Substitutions in a minibinder against ribosomal protein bS20

Target, bacterial small ribosomal subunit protein bS20: MASHKSAIKQNRKDLKRRERNRTHRSALRSAVKKVRVALQSGKPAEAESLLKQAISSLDRKASKGVIHRNAAARTKSRLTRQVRKLPAGTAAS

Starting binder: MSEEEKIEFIKLKAEIMNLKTKIKKLLAQEEKSEEDLEEAEKYFKKAEKVLDKLDEIEDFENEEEIDDLDEIVEDLYHQIEDVKEELAQ

Co-folded model of the target and the binder:
Amino acid sequence: MASHKSAIKQNRKDLKRRERNRTHRSALRSAVKKVRVALQSGKPAEAESLLKQAISSLDRKASKGVIHRNAAARTKSRLTRQVRKLPAGTAAS
Amino acid sequence: MSEEEKIEFIKLKAEIMNLKTKIKKLLAQEEKSEEDLEEAEKYFKKAEKVLDKLDEIEDFENEEEIDDLDEIVEDLYHQIEDVKEELAQ
């Protein structure tokens, strides 16, 4: 029979899991934001350096099982495209 | 974003939320079977495919919302792994 202890234990796991995920999400968003801020500030060399750091961090978090590897791959792909998409194309136009 | 892409985004988001509900129902059962775990993993794989489709809608307007959906699916991954560990005991 489902006991109140089992329900209480499930709620505690959910709260702990949520807090851990929030910490991981915050670190991920910080790395992403640094890249985007550098792009917005017109610092493409800095954006490339920050991209490399973000990729390295995402890879480490994925290898430790902190972030699912597919989520890390999607984020790396998006950041890489954003850095590459802001080429000297503004100079062409 | 085009109107077509806005409609697609809403549909994909709704599908992820539906899959989340199905997974959470399976994992909330007091006595979960290996069959329940396999079904939850099937739904999780579908959610990942939905996220892949969202990646095709490459527009900075939706990136934060896509990040939120990524987080939802990430939480489901960890919940499934917890149950997998429990059943292995």
């Amino acid at each position: 029979m489902a006991s109140h202890k089992s329900a209480i234990k499930q709620n505690r796991k959910d709260l702990k899991r949520r807090e851990r995920n929030r910490t991981h999400r915050s670190a991920l968003r910080s790395a992403v934001k640094k890249v985007r801020v550098a792009l917005q500030s017109g610092k493409p060399a800095e954006a490339e350096s920050l991209l490399k750091q973000a990729i390295s961090s995402l890879d480490r978090k994925a290898s430790k099982g902190v972030i699912h590897r597919n989520a890390a791959a999607r984020t790396k792909s998006r950041l890489t495209r954003q850095v590459r998409k802001l080429p000297a194309g503004t100079a062409a136009s | 974003m085009s109107e077509e892409e806005k409609i697609e985004f809403i549909k994909l988001k709704a599908e992820i939320m539906n899959l989340k509900t199905k997974i959470k129902k399976l994992l909330a059962q007091e006595e979960k079977s290996e069959e329940d775990l396999e079904e939850a993993e099937k739904y999780f794989k579908k959610a990942e495919k939905v996220l892949d489709k969202l990646d095709e809608i490459e527009d900075f307007e939706n990136e934060e919302e896509i990040d939120d959906l990524d987080e939802i699916v990430e939480d489901l991954y960890h919940q499934i792994e917890d149950v997998k560990e429990e059943l292995a005991q």

All structures and binding effects described here were predicted, not measured.

Mutant 1. E74R replaced a glutamate in binder helix 3 that lay against target I67 and H68 and hydrogen-bonded to the H68 backbone. The variant was predicted to lose affinity, so the starting design remained the baseline, the best design so far. The complex could not be modelled reliably. Arginine probably could not accept the backbone hydrogen bond, and it brought positive charge to a basic surface.

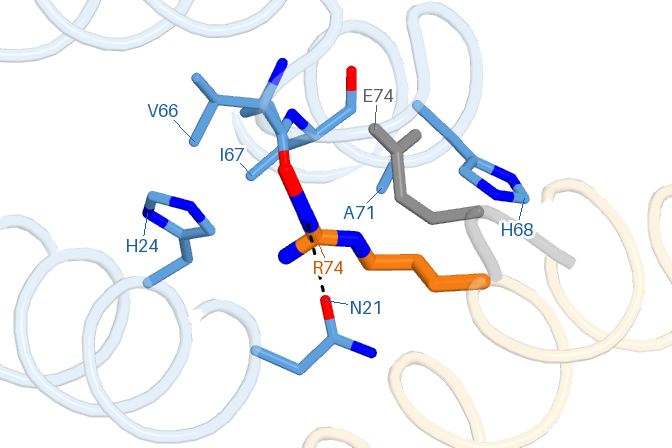
E74R near target I67, H68 and A71, with the old side chain gray, the new one orange and target residues blue. Only one of the repeated predictions is pictured each time, with dashes for its possible hydrogen bonds; the text counts only contacts that most of the models share.

Mutant 2. F44E changed a helix 2 residue resting on target H68, and E64D changed a helix 3 residue that grazed target R29. Relative to the baseline, the pair was predicted to bind worse and was dropped. No dependable binding mode emerged. Losing the aromatic contact with the histidine was a plausible cause, although neither substitution was tested alone.

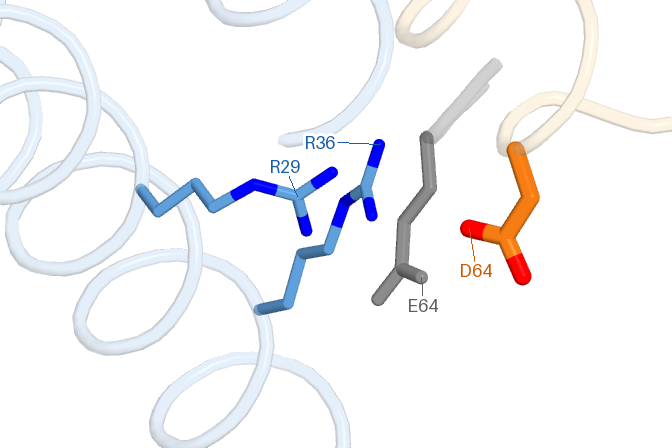
E64D with target R29 and R36.

Mutant 3. L51T and D55W both fell in helix 2, where L51 lay against target R74 and D55 only brushed target R74, R78 and R81. Computed binding deteriorated versus the baseline, and neither was kept. The binder's placement became uncertain. A smaller nonpolar surface at 51, or a bulky ring replacing an acid near three arginines, could have been responsible.

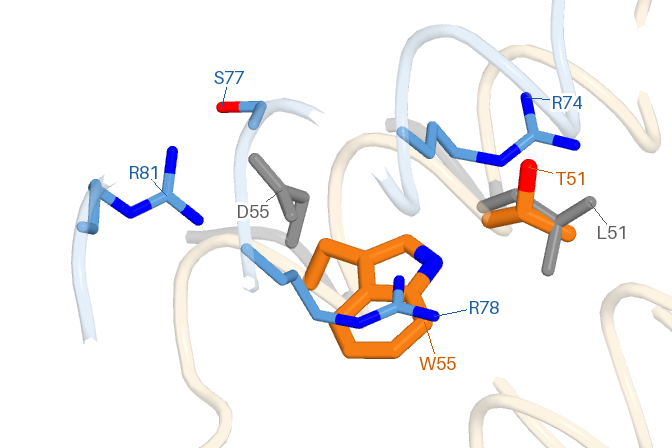
D55W and L51T laid onto the earlier pose, with target R74, S77, R78 and R81.

Mutant 4. D70E and H78F altered helix 3, where D70 formed salt bridges with target R74 and R78, and H78 hydrogen-bonded to the backbone of target V66. This variant gained predicted affinity and became the baseline. E70 lay along target R74 and kept that salt bridge only, while F78 settled against target N21, V66 and I67. The phenyl ring probably suited the nonpolar valine and isoleucine, but the gain could not be assigned to either substitution.

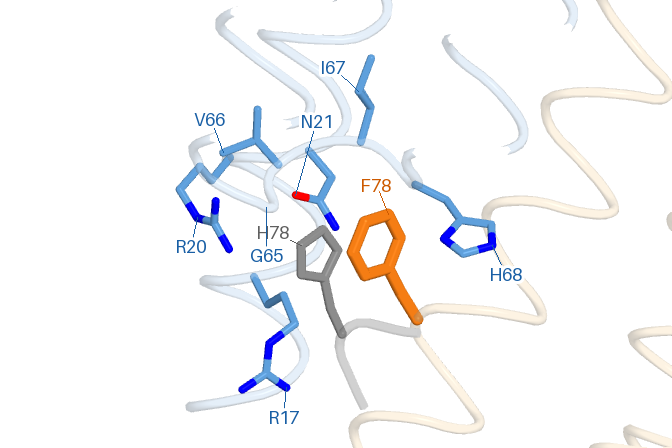
H78F among target residues including N21, V66 and I67.

Mutant 5. D55Q neutralized a helix 2 aspartate that, in the new baseline, lay against target R78, formed a salt bridge with it and made a backbone hydrogen bond with target R81. The predicted consequence for complex formation was a large loss, and the substitution was discarded. No reliable complex was obtained. Glutamine is longer and cannot form a salt bridge, so charge, fit or both may have mattered.

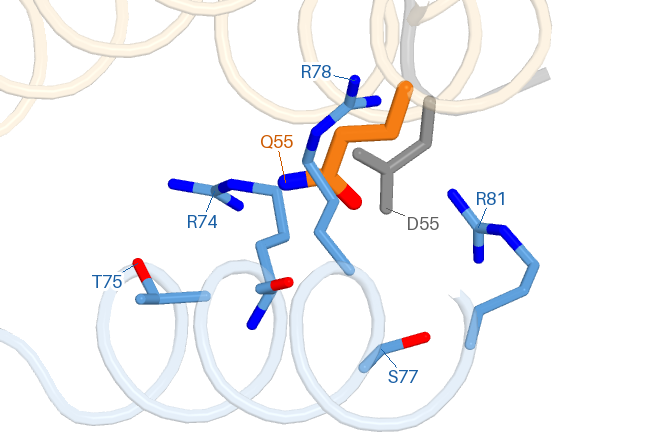
D55Q laid onto the earlier pose, near target R74, R78 and R81.

Mutant 6. E58D shortened a binder loop residue that formed a salt bridge with target K85. With it included, the binder was expected to track the baseline closely, and it was not carried forward. D58 had no steady partner. Binder F60 picked up a contact with target R81, while binder E63 and D67 lost salt bridges to target R78 and R36, respectively. These bridges were apparently dispensable or compensated for.

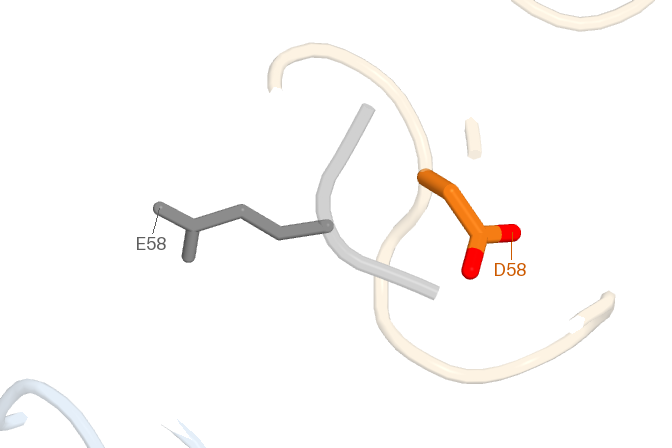
E58D with the old binder laid onto the new pose and no target residue close enough to draw.

Mutant 7. V50A and D55E changed helix 2, where V50 made no lasting target contact and D55 engaged target R78 and R81. The variant was predicted to lose much of its affinity and was dropped. Its binding mode was unresolved. Glutamate preserved the charge, so this result and D55Q together suggested that aspartate's short reach mattered, though V50A might also have weakened the binder's own packing.

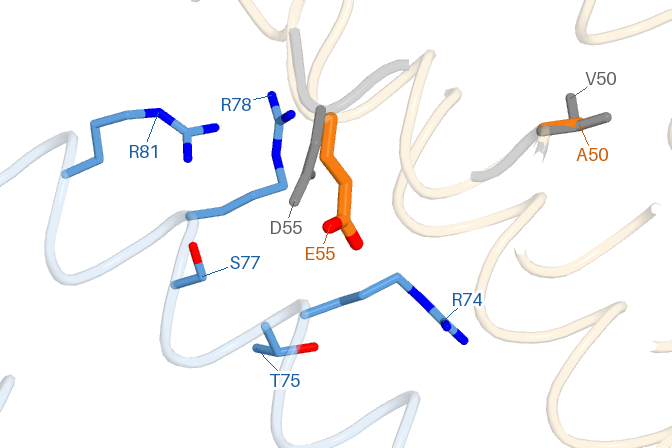
D55E and V50A laid onto the earlier pose, near target R74, R78 and R81.

Mutant 8. D75E and E85G lay in helix 3, where D75 paired with target R25 and E85 had only a marginal contact with target R17. Relative to the baseline, the mutant was predicted to bind about the same, and it was not kept. E75 retained the salt bridge, and G85 had no steady contact. Position 75 seemed to accept either acid, and E85 probably contributed little at this stage.

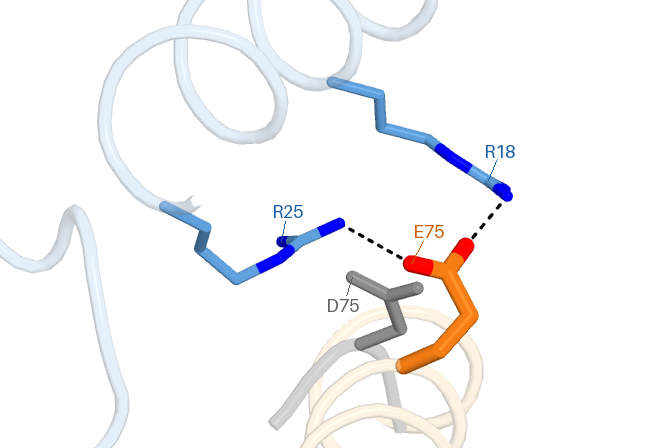
D75E with target R18 and R25.

Mutant 9. E70K reversed the charge of the helix 3 glutamate that lay along target R74 in a salt bridge. Modelled binding deteriorated sharply versus the baseline, so E70 stayed. The mutant could not be placed with confidence. Both aspartate and glutamate had paired with target R74 from this position, whereas lysine would probably repel it.

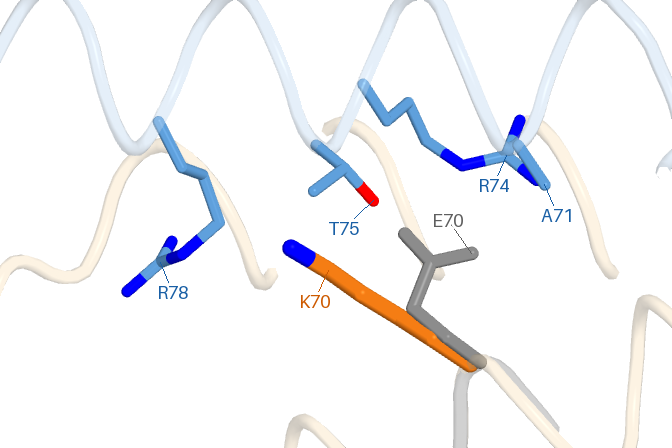
E70K laid onto the earlier pose, with target A71, R74, T75 and R78.

Mutant 10. L51V trimmed the helix 2 leucine that rested on target R74. This variant lost a great deal of predicted affinity and was discarded. There was no trustworthy model of its contacts. Valine, like the threonine in mutant 3, is shorter than leucine and β-branched, so it may have failed to reach the arginine or been less comfortable in the helix.

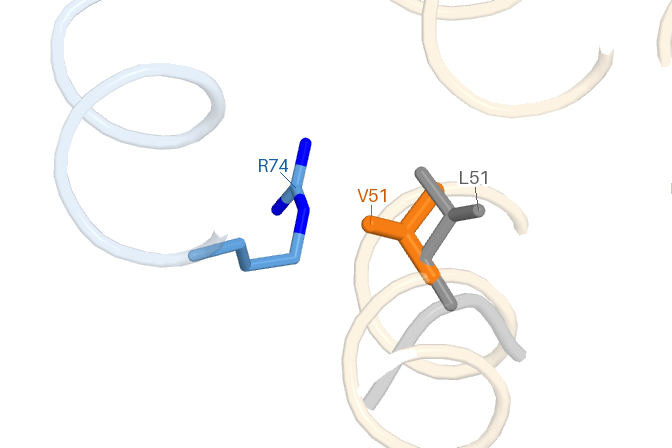
L51V laid onto the earlier pose, with target R74.

Mutant 11. E64W put a large aromatic residue in place of the helix 3 glutamate that skimmed target R29. The computed effect on complex formation was negligible, and the baseline stood. W64 covered target K33, R36, V37 and Q40 and hydrogen-bonded to Q40, with more packing appearing elsewhere on target R25 and R36. However, binder E63 lost its bonds to target R78 and Q82, and binder D68 its salt bridge to target R29. Gains and losses may have cancelled.

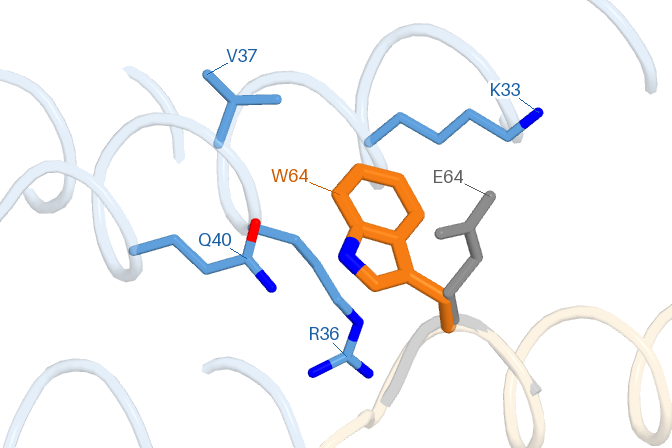
E64W with target K33, R36, V37 and Q40, the old binder laid onto the new pose.

Mutant 12. E74D shortened the helix 3 glutamate that contacted target I67 and H68. With it included, the binder was predicted to outbind the baseline, and it was adopted. D74 kept the contact with target I67 and the hydrogen bond to the H68 backbone, and added a salt bridge to target R25. Taken with E74R, this suggested a site that favored an acid, with the shorter one fitting better.

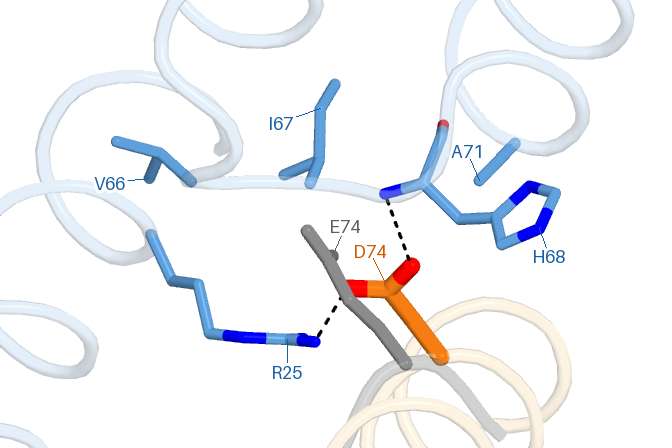
E74D with target R25, V66, I67, H68 and A71.

Mutant 13. I66Q replaced a helix 3 isoleucine that only lightly touched target R78. The variant was expected to suffer a large loss of affinity and was not kept. No confident arrangement of the complex was found. So slight a contact did not explain the result; the isoleucine may have helped hold the binder's helices together.

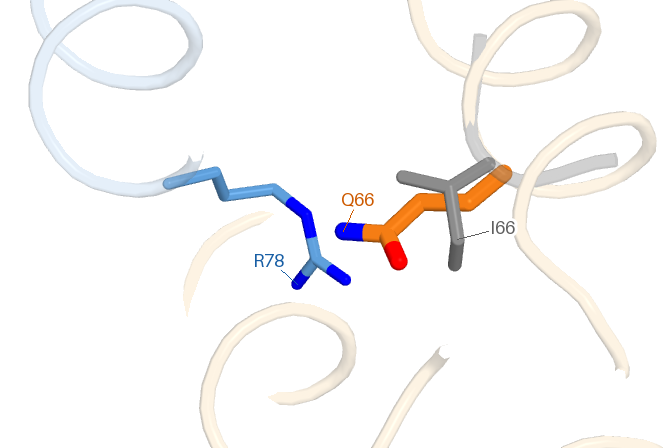
I66Q laid onto the earlier pose, with target R78.

Mutant 14. D59S in the loop and E64F in helix 3 removed two acids that had no steady target contact in the baseline. The pair was predicted to bind better and became the baseline. S59 remained without a partner, while F64 lay across target K33, R36 and Q40. Binder E48 gained packing with target R74, L51 a backbone hydrogen bond with target R78, and E58 a salt bridge with target R36, although E63 lost its bonds to target R78 and Q82. The ring may have helped by covering the aliphatic parts of long side chains, but tryptophan had reached the same patch without benefit, and D59S could have contributed.

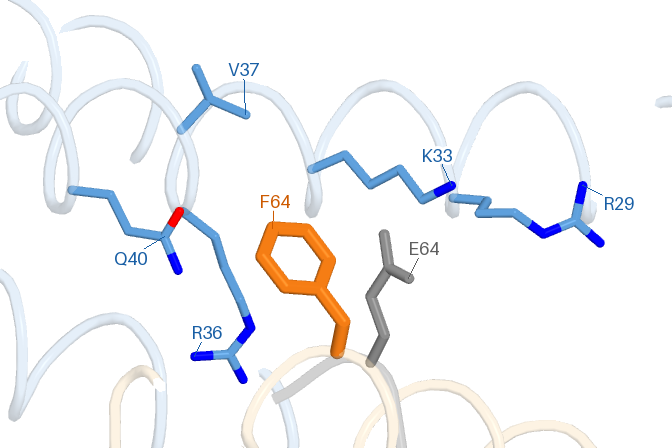
E64F with target R29, K33, R36, V37 and Q40.

Mutant 15. F78L removed the helix 3 ring that sat on target G65, V66 and I67. Predicted binding deteriorated versus the baseline, and F78 was retained. L78 made only glancing contact with target R25, G65 and V66, and binder E70 traded packing on target A71 for target R78. Leucine, though nonpolar, probably lacked the breadth to cover this target loop.

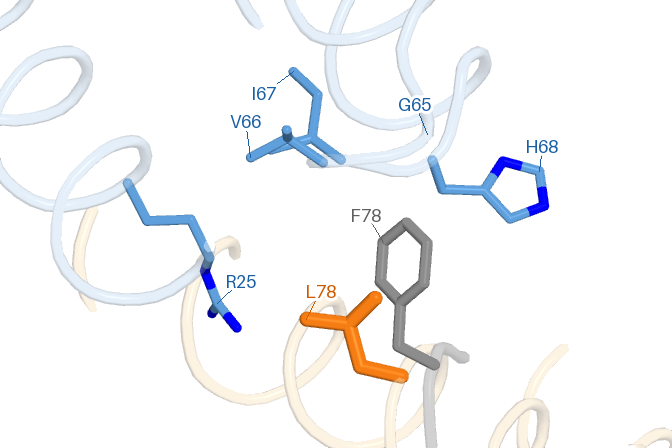
F78L with target R25, G65, V66, I67 and H68.

Mutant 16. F44S replaced the helix 2 phenylalanine, by then only in light contact with target H68. The variant lost predicted affinity heavily and was dropped. Its position on the target was uncertain, and the light contact alone did not account for the loss. As may have happened with F44E, a polar residue could have both uncovered the histidine and loosened the binder's own packing.

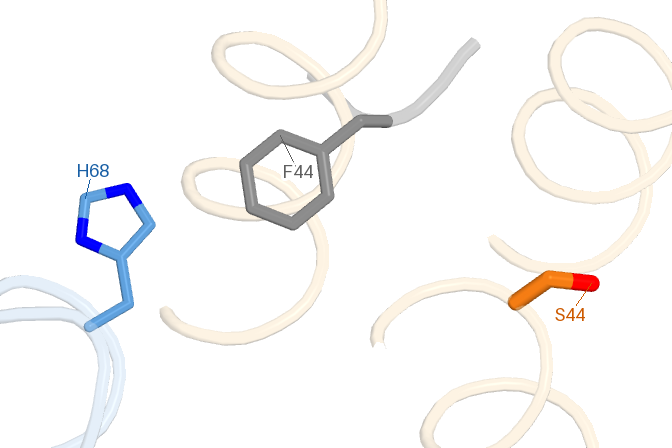
F44S laid onto the earlier pose, with target H68.

Mutant 17. E71G removed a helix 3 side chain that formed a salt bridge with target R29. The predicted consequence for complex formation was a gain, and the substitution was kept. The G71 backbone hydrogen-bonded to target R29, which also paired with binder D75. Binder F64 reached target V37 and F78 reached target R25, while L51 lost its backbone hydrogen bond with target R78. Removing the side chain may have let the helix sit closer while a neighboring acid took over the salt bridge.

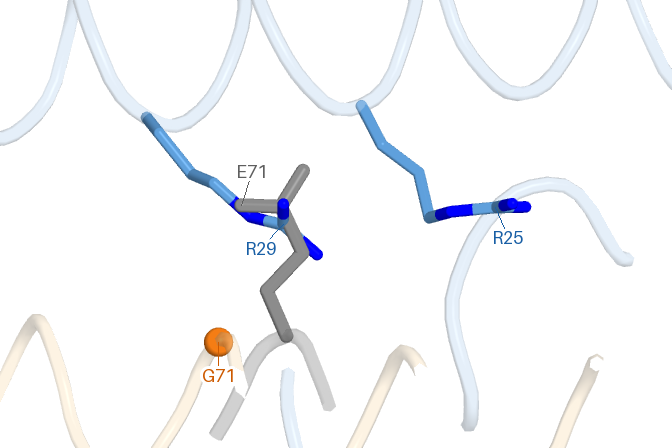
E71G with target R25 and R29.

Mutant 17 was the best design overall. It carried D59S, E64F, D70E, E71G, E74D and H78F, had a confidently modelled interface and was predicted to bind far better than the starting binder.

Final binder: MSEEEKIEFIKLKAEIMNLKTKIKKLLAQEEKSEEDLEEAEKYFKKAEKVLDKLDEIESFENEFEIDDLEGIVDDLYFQIEDVKEELAQ

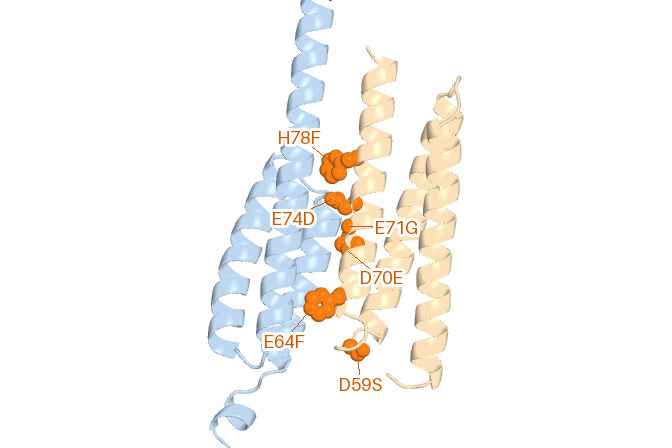
The final complex, with the target pale blue, the binder pale orange and side chains that differ from the start as orange spheres.

The predictions favored an acidic binder face against this arginine-rich target, with side-chain length mattering as well as charge. The preferred residues were aspartate at 55 for target R78 and R81, an acid at 70 for target R74 and R78, and aspartate at 74 for the backbone of target H68. Either acid appeared to serve at 75, and binder E48, E58, E63, D67, D82, E85 and E86 supplied further salt bridges.

The predictions also favored nonpolar packing: phenylalanine at 78 on the target G65–H68 loop, phenylalanine at 44 beside target H68, leucine at 51 on target R74 and isoleucine at 66 by target R78. Phenylalanine at 64, introduced together with serine at 59, covered the target's K33–Q40 patch, and glycine was preferred to glutamate at 71. They disfavored positive charge at binder positions 70 and 74, longer or neutral residues at 55, and smaller or more polar replacements at 44, 51, 66 and 78, even where the existing target contact looked slight.